The target is the antibiotic biosynthesis monooxygenase from Thermodesulfobacteriota.

Target sequence: MIAREWKCLCPARHRDGFLLHLERTGVREARETKGYKGHLVLERLEDNGLGPGSGSVEIGLTTFWDSWEAVRAFAGEDMHRAVLYPGDERYEIIPDKHVRHYAVLGQDRT

Starting binder sequence: MLSPEELEEFLEKREYLIETQSRLQDEMYEREGSPLDDLRELLQQPEFREWREEQDEFYERYGDDYDYYFPDQ

Modelled complex:
């Protein structure tokens, strides 16, 4: 199983709106792709050290996939590039234009 | 509602901010040769700081107009 990790910096004023947008775009398309195995939407908890005026939060979307073929079906041939959506810009995010992939070696649930 | 001239300026500034952020990321990627380990390092770069300040001023000035012309879906 493969974890595909994407992140962005989101202005705090847009956090709630962007989270809904992400559900309608990246999450929805991932769910509809063959080989999809789940996802996590994450907000980084650590103080990012950007200073009092940054006003940004770090939002991540991690998707899980059966295989590289499943990842390619979602992301296309250049699998290391992020899938970005028209309308992302309304939320004034700084999207990472690239993603990382990890092999899932172990997983426990509580 | 903005006048035609104000609307043109608003749309031009919005497009400039979108294009500038994208270009700055491409330039960073070309300099590093790889994705950043920590995306938040972008905001420590002088040019991204300047872009963020301009974006914050734009939204502070035009926030109501922004939501009017580009409503949340």
């Amino acid at each position: 199983m493969i974890a595909r990790e994407w992140k962005c910096l989101c202005p705090a004023r847009h956090r709630d709106g962007f989270l809904l947008h992400l559900e309608r775009t990246g999450v929805r398309e991932a769910r509809e792709t063959k080989g999809y195995k789940g996802h996590l939407v994450l907000e980084r908890l650590e103080d990012n050290g950007l200073g009092p005026g940054s006003g940004s939060v770090e939002i991540g979307l991690t998707t899980f996939w059966d295989s590289w073929e499943a990842v390619r079906a979602f992301a296309g041939e250049d699998m290391h590039r992020a899938v970005l959506y028209p309308g992302d810009e309304r939320y004034e995010i700084i999207p990472d234009k690239h993603v990382r992939h990890y092999a899932v070696l172990g997983q426990d649930r509580t | 509602m903005l006048s035609p001239e104000e609307l043109e300026e608003f749309l031009e500034k919005r497009e400039y901010l979108i294009e500038t952020q994208s270009r700055l990321q491409d330039e960073m990627y070309e300099r590093e040769g790889s994705p950043l380990d920590d995306l938040r390092e972008l905001l420590q770069q002088p040019e991204f700081r300047e872009w963020r300040e301009e974006q914050d001023e734009f939204y502070e000035r035009y926030g109501d107009d922004y939501d009017y012309y580009f409503p949340d879906q």

All structures and outcomes here are computed, with each verdict resting on a prediction rather than an experiment.

What does S34V do in the loop after the binder's first helix? It is predicted to be neutral, and the starting binder remains the parent sequence. Neither serine nor valine holds a lasting contact with the target. Nearby, binder R40 gains a salt bridge with target D47 while the binder's L36 backbone loses its hydrogen bond to target R100, so these and other rearrangements may cancel out.

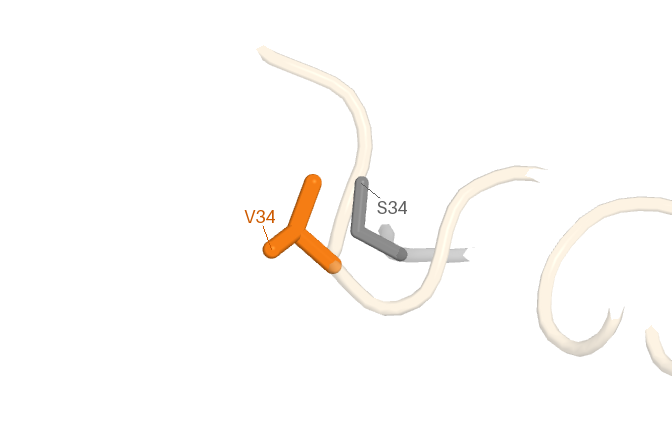
Close-up of S34V, with the old side chain gray and the new one orange; target residues, blue in other close-ups, are too distant to appear. Only one of the repeated predictions is pictured each time, with dashes for its possible hydrogen bonds; the text goes by what most predictions agree on, which may be fewer bonds.

What if L36G removes a side chain from the same loop? Predicted binding is improved, and this variant becomes the parent sequence. The leucine's backbone hydrogen bonds to target R100, whereas the glycine's bonds to target K7. Binder D37 also gains a backbone bond to K7, and binder Y29 gains a hydrogen bond to target D96. Glycine allows backbone shapes that leucine cannot easily adopt, which may help the loop settle against the target.

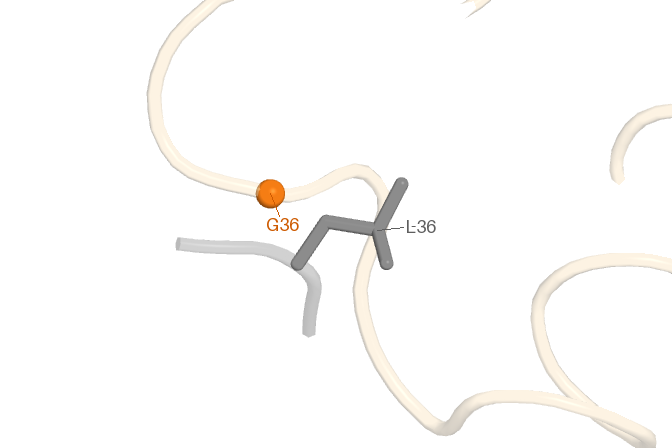
Close-up of L36G, with no target residue near enough to be drawn.

How does the binder fare with Y59F in helix 3 and F70N in its tail? Computed binding goes down, so neither is kept. Y59 rests against target R13 and H14, while phenylalanine, lacking the hydroxyl, lies against target R90 and E92. F70 makes a backbone hydrogen bond to R90, but asparagine only grazes target G87 and E89. Either mutation could be responsible.

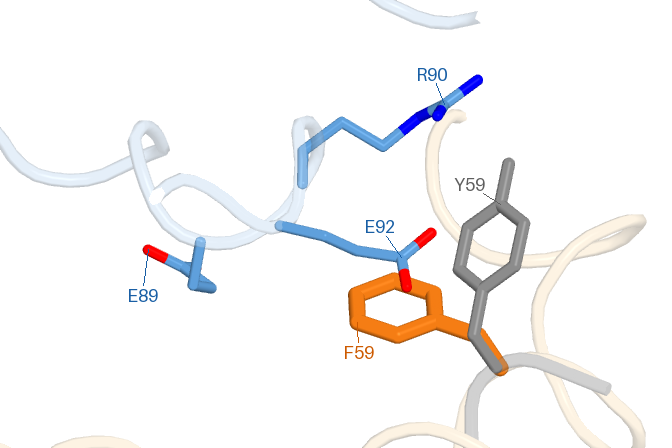
Y59F with target E89, R90 and E92, the old binder overlaid on the new pose.

What comes of pairing S22D in helix 1 with E41A in helix 2? Predicted binding is essentially unchanged, and the parent sequence stays. S22 only brushes target K97, whereas aspartate forms a salt bridge with it. Position 41 has no stable target partner before or after. Binder D26 already pairs with K97, so another acid may add little, although the two mutations are not tested separately.

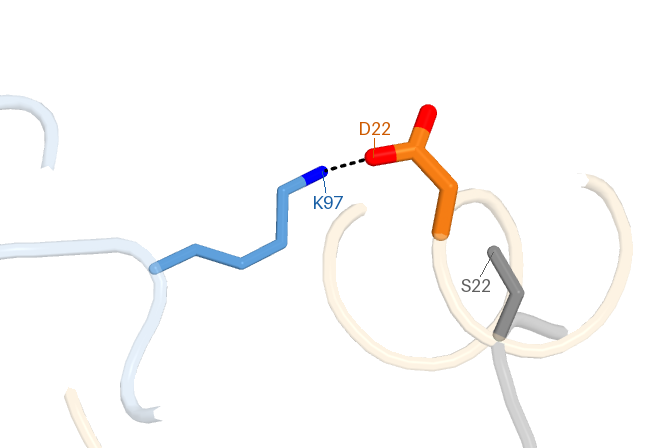
Close-up of S22D beside target K97.

What happens with D26L in helix 1 and D37P in the following loop? The pair is predicted to be deleterious and is dropped. Leucine still touches target K97 but cannot keep the aspartate's salt bridge. The backbone of D37 hydrogen bonds to target K7 and R44, while that of proline bonds to target R100. The binder's pose shifts, and its G36 also switches from K7 to R100. The cost could come from the lost charge pair, a stiffer loop, or both.

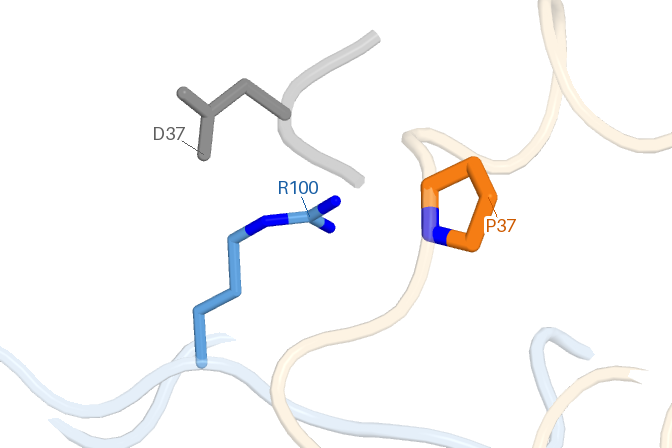
D37P with target R100, the old binder overlaid on the new pose.

How does F70D, in the binder's tail, affect the complex? It is predicted to be severely damaging and is not kept. F70 hydrogen bonds through its backbone to target R90, but the aspartate variant cannot be placed reliably on the target, so its contacts are unknown. Trading a large hydrophobic ring for a small charged group might unsettle the tail.

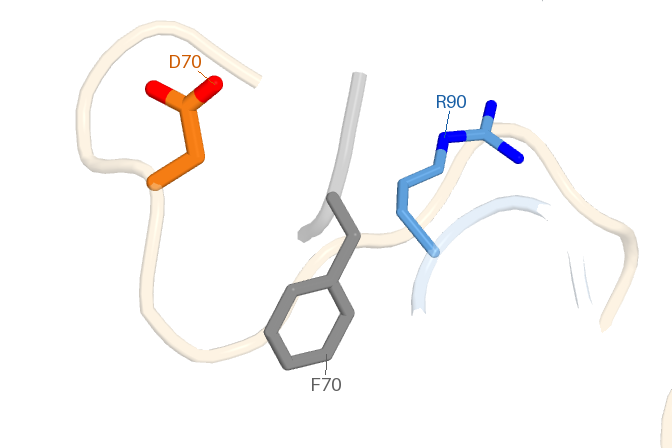
F70D with target R90, the variant overlaid on the parent's pose.

What does Y59M do on its own in helix 3? Predicted binding is greatly reduced, and tyrosine stays. The side chain leaves target R13 and H14 for target R90 and E92. Farther away, binder Q21 loses contact with target I94, and binder Y29 loses its hydrogen bond to target D96. A flexible methionine may be a poor substitute for a broad aromatic ring here, though the change of partners alone does not explain so large a drop.

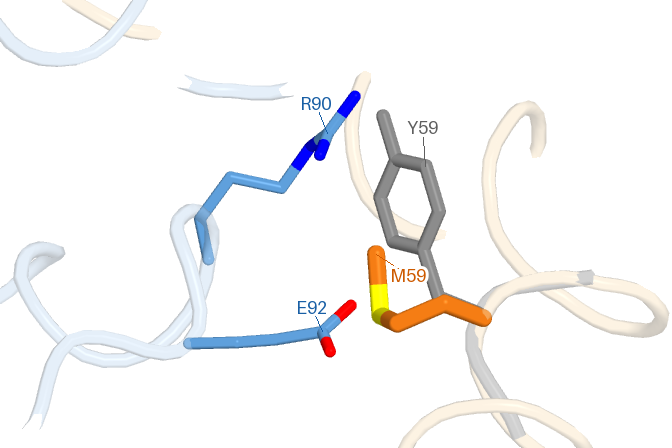
Y59M with target R90 and E92, the old binder overlaid on the new pose.

What follows from two conservative mutations in helix 1, S22T and Y29F? Computed binding goes down, and both are discarded. Threonine, like serine, makes only glancing contact with target K97. Y29 hydrogen bonds to target D96 and the K97 backbone and lies against target K97 and H98, while phenylalanine keeps only the H98 contact. The missing hydroxyl is a plausible cause, but an effect of threonine on the helix cannot be excluded.

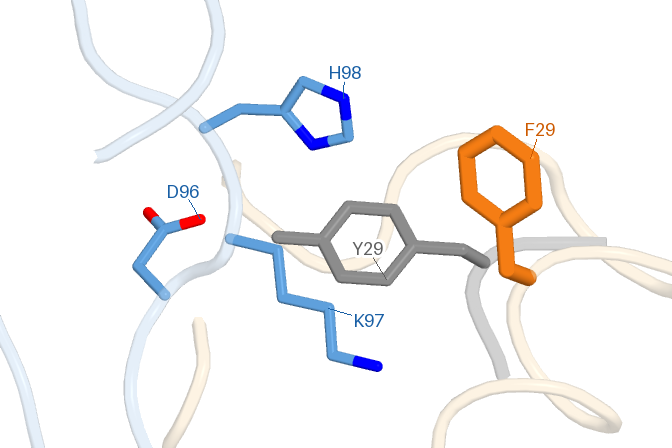
Close-up of Y29F with target D96, K97 and H98.

What if two arginines become aromatic, through R14Y in helix 1 and R40F in helix 2? The variant is predicted to be strongly deleterious and is set aside. Position 14 only skims target E89 and R90 in either form. R40 touches target L9 and N48 and hydrogen bonds to the target's E46 backbone, though it sits near the like charge of target R44. Phenylalanine removes that repulsion and extends the packing to target L50, S56 and V57, but gives up the hydrogen bond. Binder D37 and L39 also lose backbone bonds to target R44 and E58, respectively. The extra packing may not repay these polar losses, but neither mutation can be singled out.

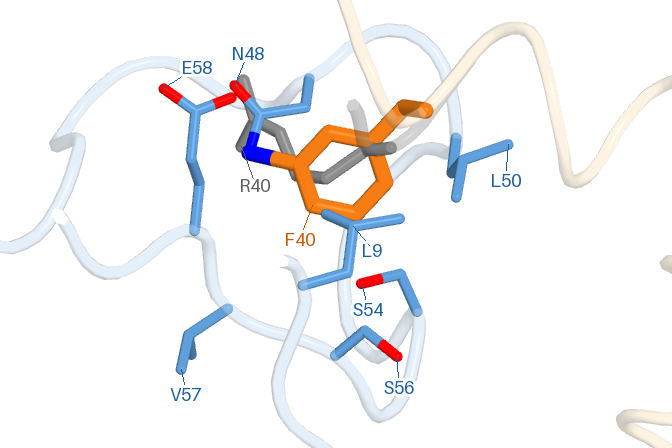
Close-up of R40F among target L9, N48, L50, S54, S56, V57 and E58.

How does Q44W play out in helix 2? Predicted binding is reduced, so glutamine is retained. Glutamine lies against target L50, whereas tryptophan meets G51 and P52 in the same target loop. Binder G36 and L39 lose contacts with target K7, and binder Y29 loses its bond to target D96. Accommodating the bulky ring may disturb the neighboring interface, despite some new contacts elsewhere.

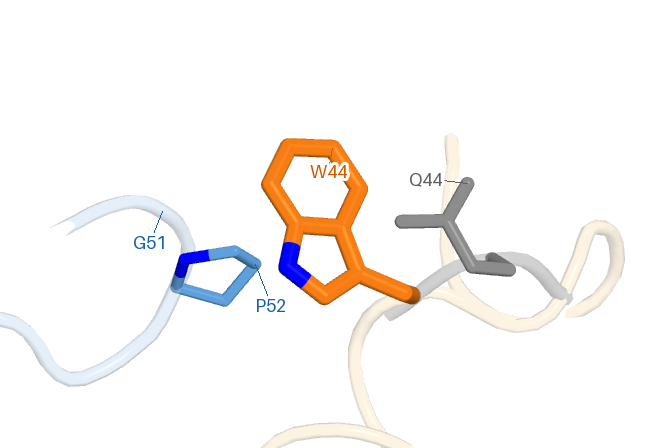
Q44W with target G51 and P52, the old binder overlaid on the new pose.

What is the effect of Y29R in helix 1? It is predicted to be damaging and is not carried forward. Arginine touches and hydrogen bonds to target H98, but lacks tyrosine's bonds to target D96 and the K97 backbone. The adjoining binder loop also loses backbone bonds to target K7 and R44. A neutral ring may suit this spot better than a flexible positive side chain so close to K97.

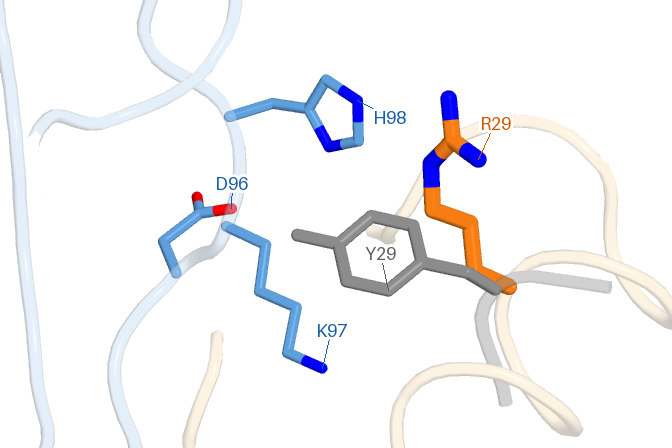
Close-up of Y29R with target D96, K97 and H98.

What happens when D56S takes a charge off helix 3? Computed binding goes up, and the mutation joins L36G in the parent sequence. The salt bridge with target R13 becomes a hydrogen bond. Binder Y59 moves from target R13 and H14 to target R90, while target E89 gains a salt bridge from binder R14 and a hydrogen bond from binder Y66. A looser tie to R13 may let the binder engage the target's E89 and R90 more fully. The result also suggests that Y59 does not need its earlier partners.

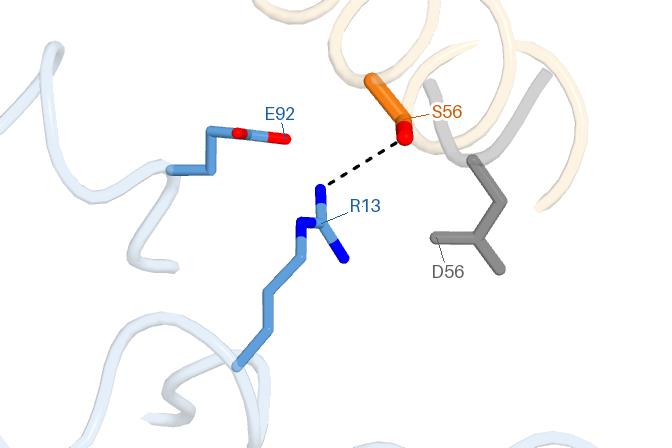
Close-up of D56S with target R13 and E92.

Does E41L in helix 2 make a difference? It is predicted to be tolerated, with no clear gain, and the parent sequence stands. Glutamate scarcely reaches target N48, and leucine finds no consistent partner. Binder D37 exchanges a salt bridge with target R44 for one with target R100. Together with the earlier variant containing E41A, this suggests that position 41 contributes little to the interface.

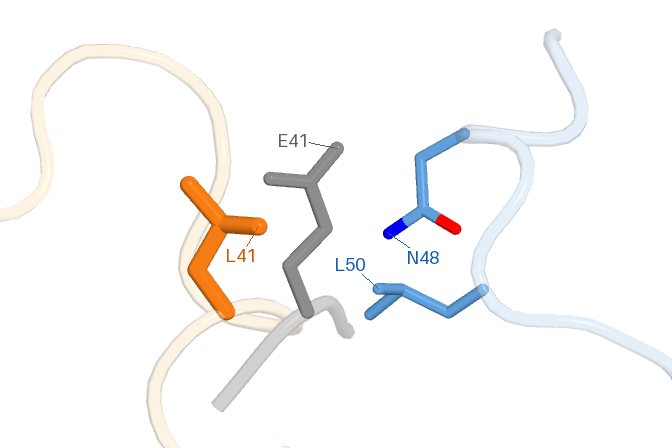
Close-up of E41L with target N48 and L50.

What about S34V together with Q45D, in the loops on either side of helix 2? The combination is predicted to be advantageous, and both enter the parent sequence. Neither position makes a persistent target contact, before or after. Elsewhere, binder D37 gains a salt bridge with target R100, and binder R40 gains hydrogen bonds to the backbone of target G53 and S56. Binder Y29 gives up its bonds to target D96 and K97, so these appear dispensable here. The benefit is probably indirect, perhaps through loop shape. S34V alone is neutral in the starting binder, but that different background does not establish Q45D as the cause.

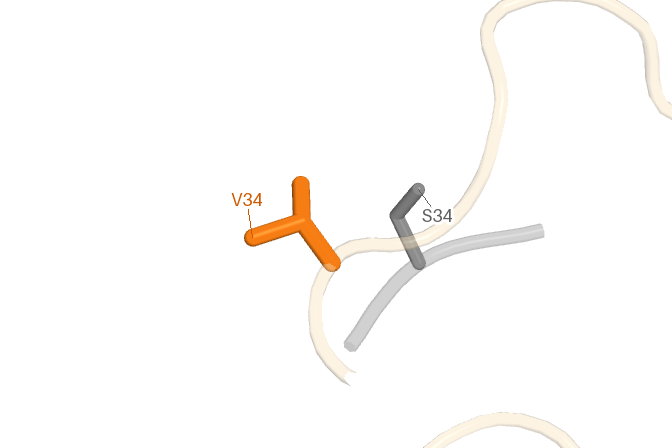
S34V with the old binder overlaid on the new pose and no target residue close enough to show.

How does the interface respond to L43H in helix 2? Predicted binding is reduced, and leucine is kept. Leucine nestles against target P52 and I94, while histidine touches target L50 instead. Binder R40 also loses its contact with target L9 and its bond to the target's G53 backbone. The nonpolar surface of proline and isoleucine probably suits leucine better than a polar ring.

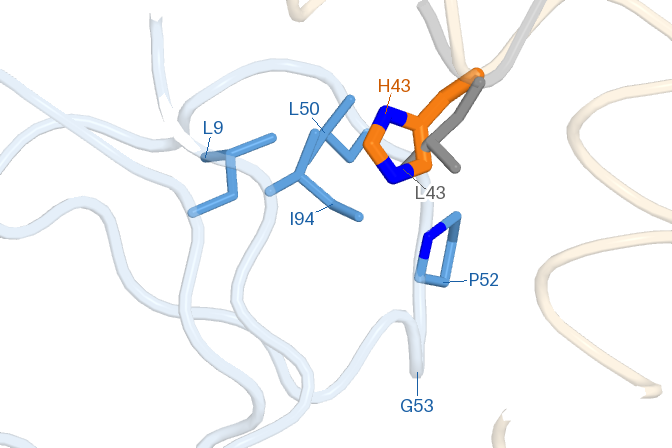
Close-up of L43H among target L9, L50, P52, G53 and I94.

What do Q25D and Y29T do together in helix 1? Computed binding goes down sharply, and neither is adopted. In the parent, Q25 hydrogen bonds to the backbone of target P95 and leans on target K97, while Y29 rests on target H98. The variant has no dependable predicted placement, so new contacts cannot be described. Both replacements are shorter and may fail to reach this target loop, but their effects cannot be separated.

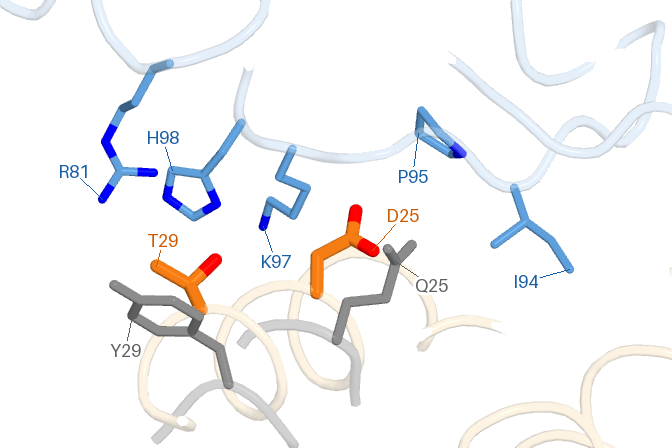
Q25D and Y29T with target R81, I94, P95, K97 and H98, the variant overlaid on the parent's pose.

The best design overall carries S34V, L36G, Q45D and D56S. Its predicted binding is greatly improved over the start, and its interface is modelled with confidence.

Final binder sequence: MLSPEELEEFLEKREYLIETQSRLQDEMYEREGVPGDDLRELLQDPEFREWREEQSEFYERYGDDYDYYFPDQ

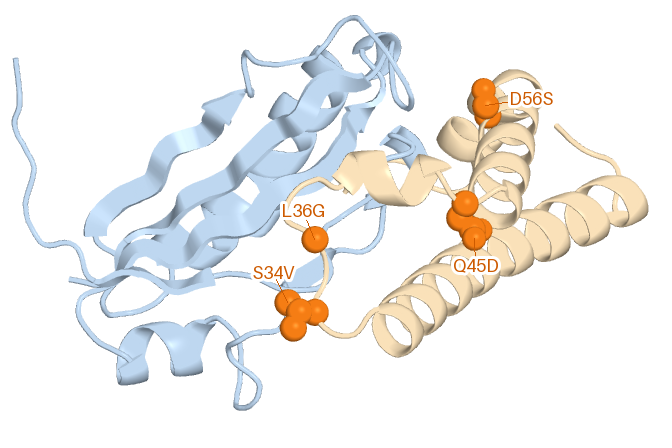
The whole final complex, with the target pale blue, the binder pale orange and the side chains that differ from the start as orange spheres.

Against this target, the predictions favor hydrophobic contacts flanked by polar and charged ones. Binder L39 lies along target K7, C8 and L9, while binder L43 and F48 meet target I94. Binder Y59 and Y66 cover target E89 and R90, and binder Q25 and Y29 reach the target loop from P95 to H98. The binder's acidic D26, D37, D67 and D72 pair with target K97, R100, R90 and R24, respectively, and its R14 pairs with target E89.

Single mutations support keeping tyrosine at binder positions 29 and 59, leucine at 43, glutamine rather than tryptophan at 44, and phenylalanine rather than aspartate at 70. The case for binder R14, Q25, D26, D37 and R40 is less direct, since each changes only alongside another residue, and the importance of L39, F48, Y66, D67 and D72 is untested.

The predictions also favor glycine at binder position 36, a small neutral serine at 56, and V34 together with D45, although none of these holds a steady target contact in the final complex. They disfavor shortening Q25 and Y29 together, making both R14 and R40 aromatic, and combining leucine at 26 with proline at 37. The computed gains come from mutations that seem to let the existing contact residues sit better, rather than from adding bulk at the interface.